# Interface variants of a minibinder against an MpsC domain protein

The target is the Na+-translocating membrane potential-generating system MpsC domain-containing protein from the Terrabacteria group.

Target sequence: MKHFKKRITKIVDELLTYMFYLGATDISVNVKEEEKFFKISLNCNYNITKKPKIDRLVNALKCSKQEEMEEYYWELAGECDVDNELPLIGMMIDEAEIDFDDNSIEVILYRYK

Starting binder sequence: SEILKKQKKEIFDLAKYIIEKLKDVEKSEDATIEDYIELLELVVELNKKIDKFSKEPGLSQDDKNLIEQFNLIAKLIYKRITKSLAKFLKKNN

Backbone model:
Amino acid sequence: MKHFKKRITKIVDELLTYMFYLGATDISVNVKEEEKFFKISLNCNYNITKKPKIDRLVNALKCSKQEEMEEYYWELAGECDVDNELPLIGMMIDEAEIDFDDNSIEVILYRYK
Amino acid sequence: SEILKKQKKEIFDLAKYIIEKLKDVEKSEDATIEDYIELLELVVELNKKIDKFSKEPGLSQDDKNLIEQFNLIAKLIYKRITKSLAKFLKKNN
Repeated sequence: MKHFKKRITKIVDELLTYMFYLGATDISVNVKEEEKFFKISLNCNYNITKKPKIDRLVNALKCSKQEEMEEYYWELAGECDVDNELPLIGMMIDEAEIDFDDNSIEVILYRYK
Repeated sequence: SEILKKQKKEIFDLAKYIIEKLKDVEKSEDATIEDYIELLELVVELNKKIDKFSKEPGLSQDDKNLIEQFNLIAKLIYKRITKSLAKFLKKNN
């Protein structure tokens, strides 16, 4: 299982980076390895003035995964000098659940093994 | 829908072609600066195809998300070509 944990770490990194952009100051992340998948759960607050930016996150998380796109990314990223980009999350996850209100965001991501 | 399918396939095929061509150039003992110029011209064509797709009517949200992924991949291809070219120029100065 080469690179599985590295790819999970990258997903968490991308998600954290976007939550900081939304103004999060209190973030909880749980990563659980199950038999058939990884589950990444995140809860955080956010800056209410950034609420419209959550739609971008929802759209990025709800797209259909294109397996070729993720593999192109890993082939091209020969070094660890790649900027964080919201589209990377969509390339690397299989399912997403997202819910939010005026105070908080909850995100649950699934990546199949 | 048939138009959108063809355009997506063209973008995927061109991206794959550029990546494989770069690998071949990097391994070639006979590589020249012209090989890198051709790669950069192909990236221009890739960006044109992505732009054309992005302007089609009837794009789904999945299509719009895919466009953002295509733009990221095109950006990464460009960065990798220029890094390879810089190494080539240092080696052959």

All structures and binding effects here are computed predictions, presumably reasonable estimates but not measurements.

## Helix 3 near target L76 and S64

The edit I77->A, in binder helix 3, scores above the starting design. Alanine still touches target L76, while binder A15 and I19 gain contacts with target Y72 and E75, and binder R80 gains a hydrogen bond to the target L76 backbone. The smaller side chain may let its neighbours settle closer. This mutant becomes the baseline, the running best on which further edits are made.

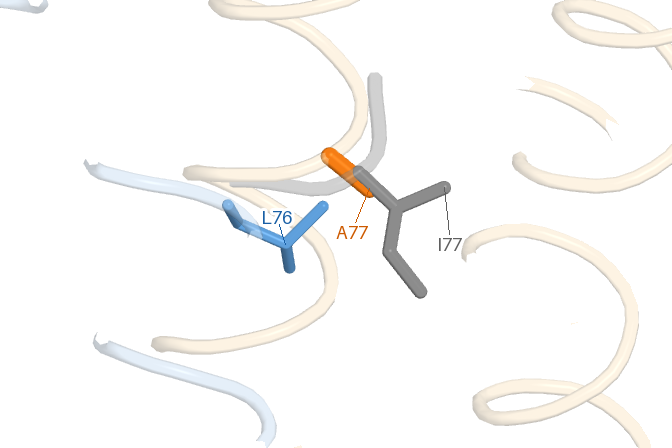
I77->A beside target L76, with the old side chain in gray, the new one in orange and the target in blue. Throughout, dashed lines are the polar contacts of just the one model drawn; the discussion ignores those that don't recur across predictions.

With D62->T and R80->F, predicted affinity decreases. Binder D62 hydrogen-bonds to S64 in a target loop, which threonine only grazes. Phenylalanine rests against target L76 but cannot reproduce arginine's hydrogen bonds to the backbone of target E75 and L76. Either loss could be responsible.

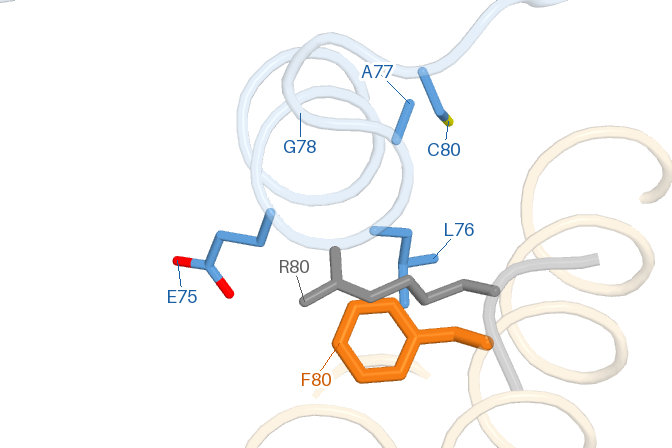
R80->F with target E75, L76 and C80.

R80->L alone scores far below the baseline. Leucine cannot be placed reliably, so its contacts are unknown. Losing arginine's bonds to the target backbone is a plausible cost, though it does not explain why this mutant falls further than the one containing phenylalanine.

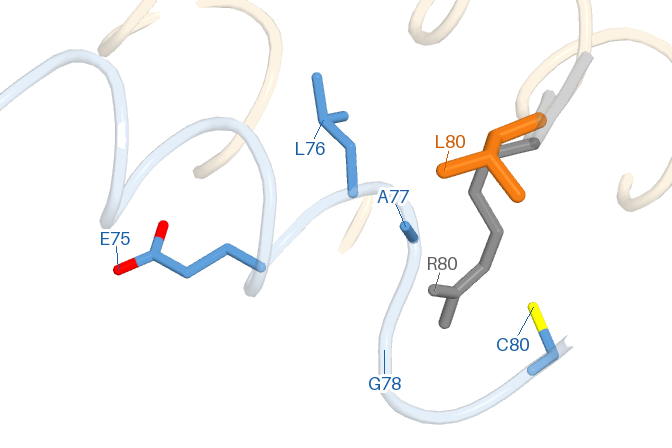
R80->L with target E75, L76 and C80.

Computed binding goes down with D62->V and I73->V. V62 gives up the hydrogen bonds to target S64. Midway along helix 3, binder I73 lies against target M69, Y72, Y73, L76 and M91, whereas the shorter valine reaches only M69 and Y72. A polar attachment and a hydrophobic one are thus reduced together.

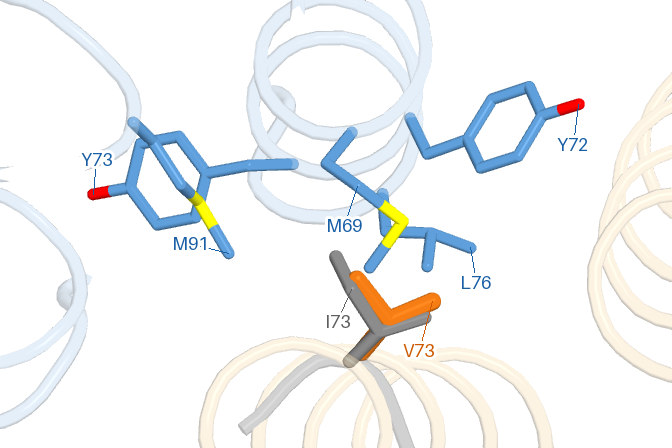
I73->V among target M69, Y72, Y73, L76 and M91.

The mutant carrying D62->N and F70->W underperforms in silico. Asparagine keeps the bond to the backbone of target S64 but loses the one to its side chain. Tryptophan meets target M69 as phenylalanine does, yet binder F12 loses that methionine, perhaps displaced by the larger ring.

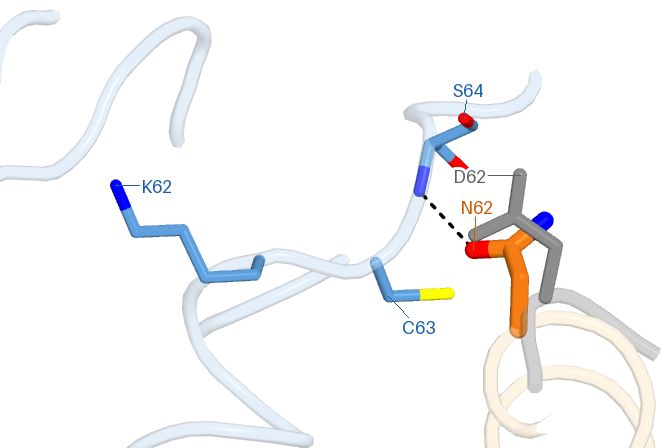
D62->N beside target K62, C63 and S64.

Combining Q69->M with R80->H decreases predicted affinity. Methionine retains glutamine's contact with target M91 and adds target Q66 and G90. Histidine bonds to the backbone of target L76 but not E75. Elsewhere, binder D62 loses a bond to target S64, and binder K16 and I73 lose target Y72 and M91, respectively, so the added contacts come with scattered losses.

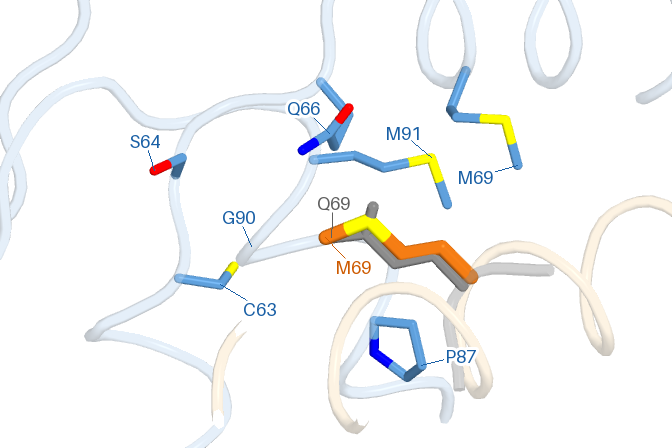
Q69->M with target Q66, P87, G90 and M91.

P57->K together with D62->K scores below the baseline. Position 57, in a binder loop, has no stable target contact as either residue. Lysine at 62 merely brushes target S64, and the salt bridge from binder K87 to target E79 disappears. The contacts point to position 62, although replacing a loop proline could also matter.

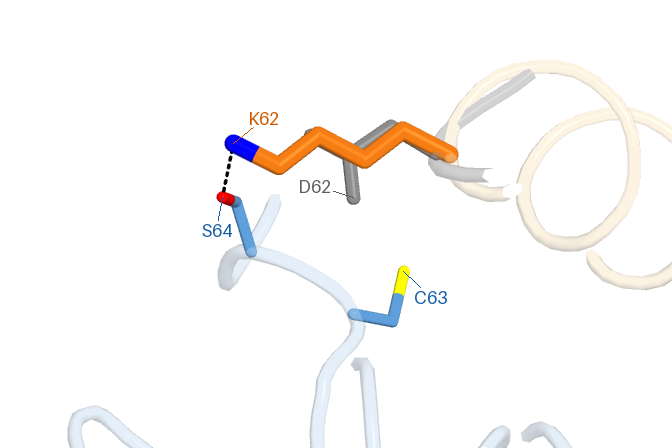
D62->K beside target C63 and S64.

## Helix 3 across target Q66, V82 and M91

With L72->M and K83->L, predicted affinity increases. The flexible M72 keeps leucine's contacts with target E85, L88 and M91 and also reaches target V82. L83 lies against target E79, which lysine only skims, and binder R80 adds a contact with target L76. Closer nonpolar fit at either site could account for the gain, and both edits enter the baseline.

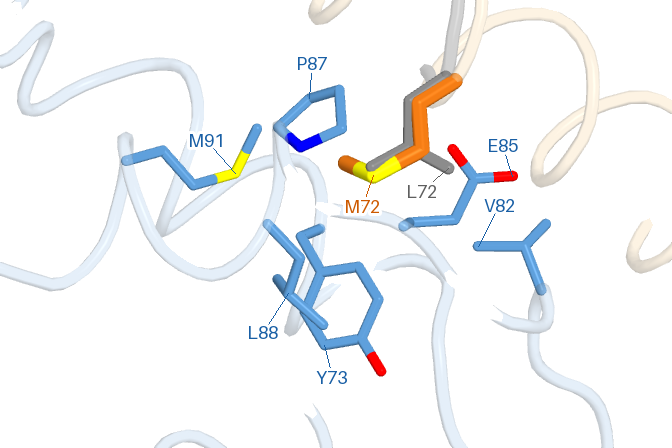
L72->M among target V82, E85, L88 and M91.

The single edit L66->M underperforms the new baseline in silico. Leucine lightly touches target Q66 and M69, and methionine engages Q66 more fully. However, binder Q69 loses target P87, and binder M72 and K75 both lose target V82. A fuller contact here may shift the rest of the helix unfavorably.

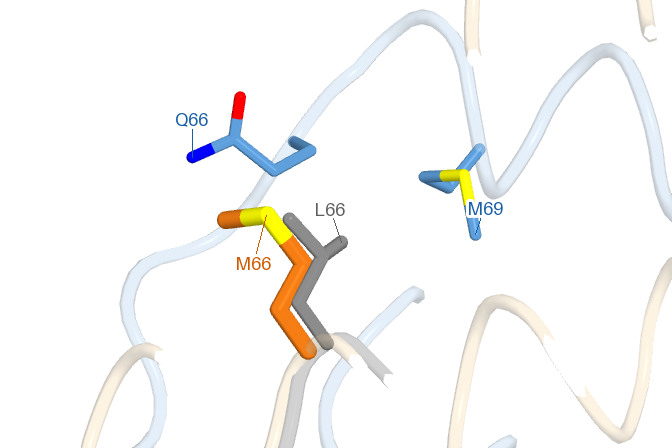
L66->M beside target Q66 and M69.

Q61->Y with M72->Y leaves computed binding essentially unchanged. Y61 keeps glutamine's contact with target N59, adds hydrogen bonds to it and reaches target C63. Tyrosine at 72 exchanges target E85 for Y73. Meanwhile, binder N65 loses its bond to target N59, and binder E68 its salt bridge to target R56. Gains and losses appear to cancel, and neither edit is kept.

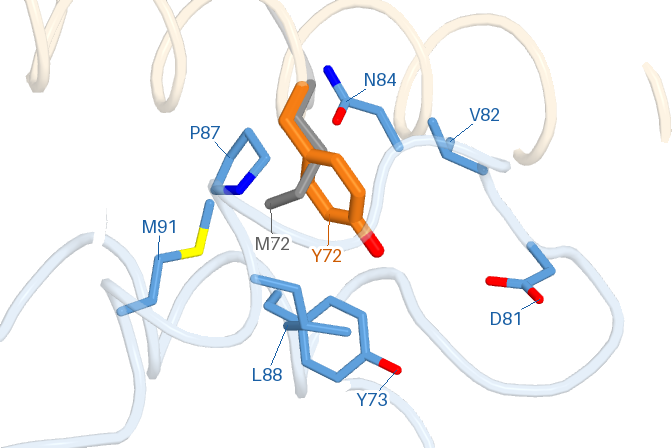
M72->Y among target Y73, V82, L88 and M91.

After Q69->K, predicted affinity decreases sharply. Glutamine sits against target P87 and M91. Lysine keeps M91 but turns toward target C63, Q66 and M69 and bonds to the target S64 backbone, while binder D62 loses a bond to that serine. A positive charge in these partly nonpolar surroundings may be costly, and it may also disturb D62.

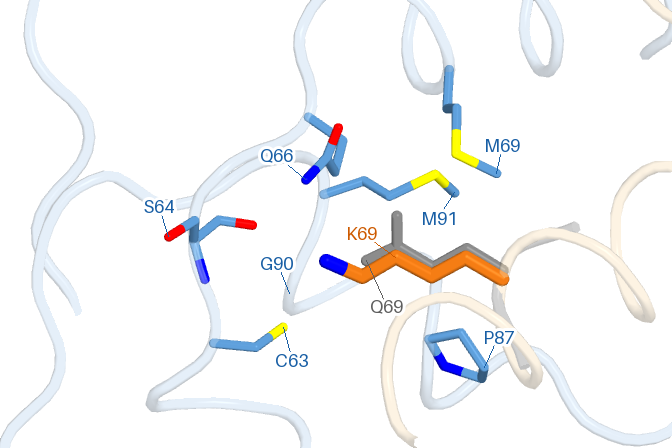
Q69->K with target S64, Q66, M69, P87 and M91.

The double mutant Q69->F and M72->F scores far below the baseline. Both original residues contact target M91, but the modelled arrangement of the replacements is too uncertain to interpret. Two rigid rings on adjacent helical turns might overcrowd this surface.

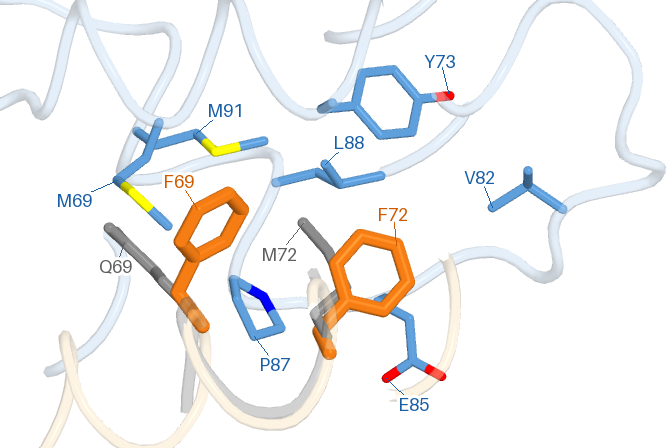
Q69->F and M72->F with target V82, P87, L88 and M91.

Computed binding goes down steeply for I73->F with K79->N. Phenylalanine keeps target M69 and Y72 but trades target Y73 for L76. The shorter asparagine loses lysine's hydrogen bond to the backbone of target D81. Binder K75 and L76 also lose V82 and C80 in the same target loop, suggesting that one or both edits loosen the hold on it.

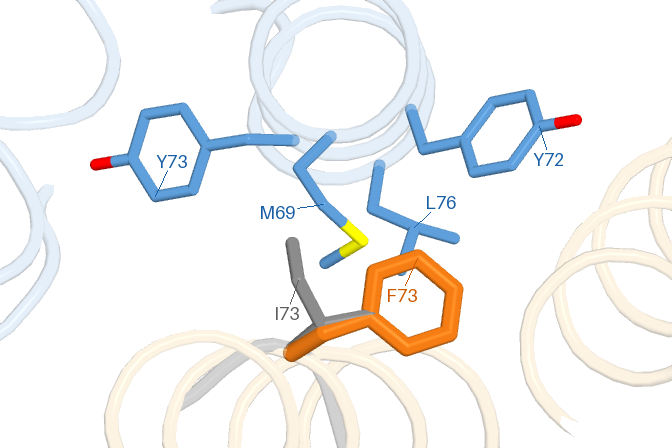
I73->F among target M69, Y72, Y73 and L76.

## Helix 1 and the loop-facing positions of helix 3

A15->I, in helix 1, paired with K75->M, in helix 3, outperforms the baseline in silico. Isoleucine offers more nonpolar surface than alanine to the same partner, target Y72. Binder F12 now lies against that ring in place of a backbone hydrogen bond to it. M75 keeps the contact with target V82 but gives up lysine's salt bridge to target E85, which therefore seems dispensable here. The two contributions cannot be separated, and both edits are carried forward.

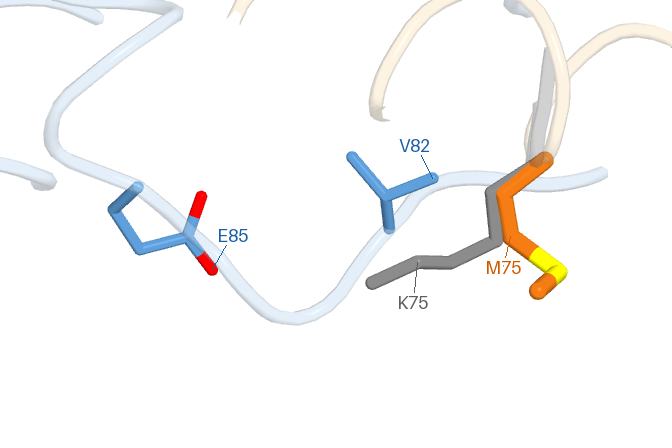
K75->M beside target V82 and E85.

On its own, D62->K scores below this baseline. Lysine makes a hydrogen bond to target S64, but lacks aspartate's bond to the S64 backbone and its contact with target C63. Binder Q61 also loses target N59. A short carboxylate, able to accept bonds from both a backbone amide and a hydroxyl, probably fits this loop better.

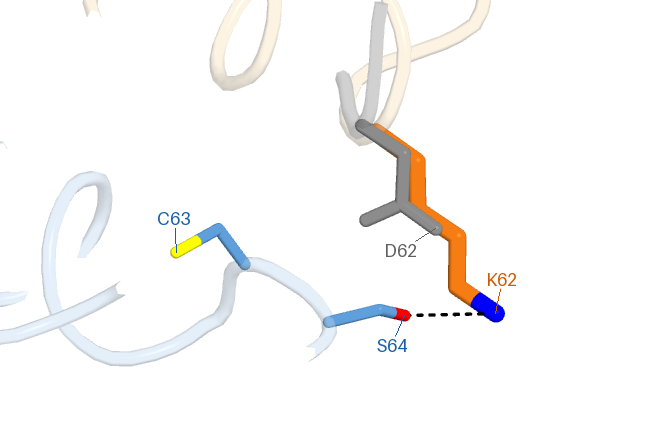
D62->K with target C63 and S64.

L76->H and R80->P together greatly decrease predicted affinity. In the baseline, binder L76 nestles among target Y73, L76, A77, C80, D81 and V82, while binder R80 bonds to the nearby target backbone. Neither replacement has a dependable modelled position. Histidine is likely too polar for this site, and proline both removes arginine's bonding groups and tends to break helices.

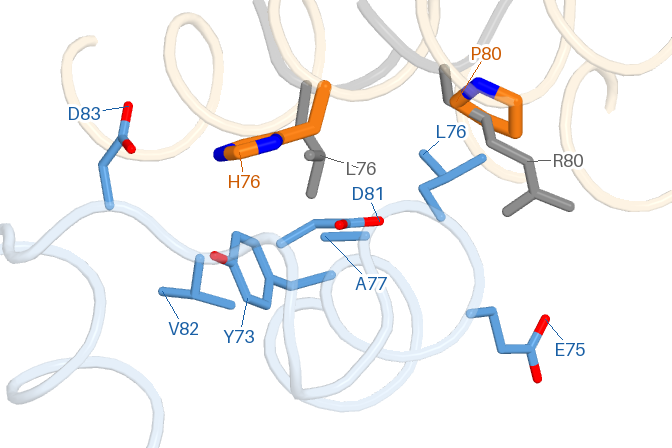
L76->H and R80->P with target Y73, E75, L76 and V82.

The mutant with Q69->V and K79->I underperforms by a wide margin in silico. Valine retains target P87 and M91 and adds target M69. Isoleucine still touches target C80 but cannot form lysine's bond to the target D81 backbone, and binder M72 and L76 lose target V82 and C80. A looser hold on this loop may contribute, as may the β-branched side chains, since valine in particular is a poor helix former.

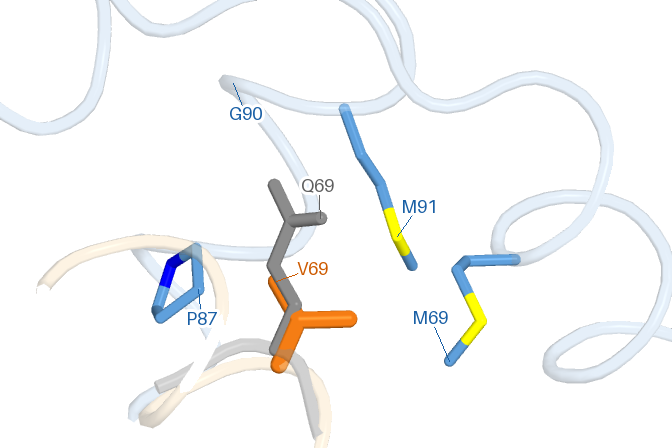
Q69->V with target M69, P87, G90 and M91.

## The whole interface

The best design of the series carries A15->I, L72->M, K75->M, I77->A and K83->L. It scores far above the starting design, and its interface is predicted with confidence.

Final binder sequence: SEILKKQKKEIFDLIKYIIEKLKDVEKSEDATIEDYIELLELVVELNKKIDKFSKEPGLSQDDKNLIEQFNMIAMLAYKRITLSLAKFLKKNN

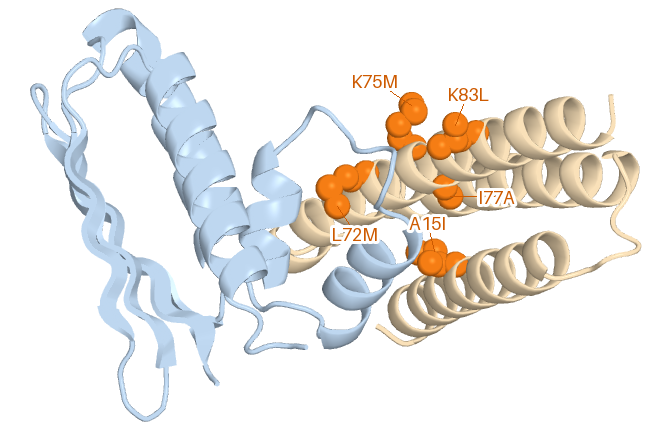
The final complex, with the target in pale blue, the binder in pale orange and side chains that differ from the start as orange spheres.

The predictions favor a closely fitted hydrophobic centre. On binder helix 3, F70, M72, I73 and L76 cover target M69, Y72, Y73, V82, L88 and M91. From helix 1, F12, I15 and I19 gather around target Y72. A small residue suits binder position 77, where alanine is the only retained edit tested alone. Nonpolar side chains at 72 and 83, and at 15 and 75, are supported only as pairs.

Around this centre, the predictions favor polar side chains that bond to the target backbone: binder D62 to target S64, binder R80 to target E75 and L76, and probably binder K79 to target D81, although K79 is changed only alongside other edits. Glutamine is preferred at binder position 69 and leucine at 66.

The clearest edits to avoid are lysine at 62 or 69, leucine at 80 and methionine at 66. Paired edits also argue against resizing I73, placing phenylalanine at both 69 and 72, or combining histidine at 76 with proline at 80. Added local contacts often fail to raise computed binding when the binder loses some of its hold on the target's loops.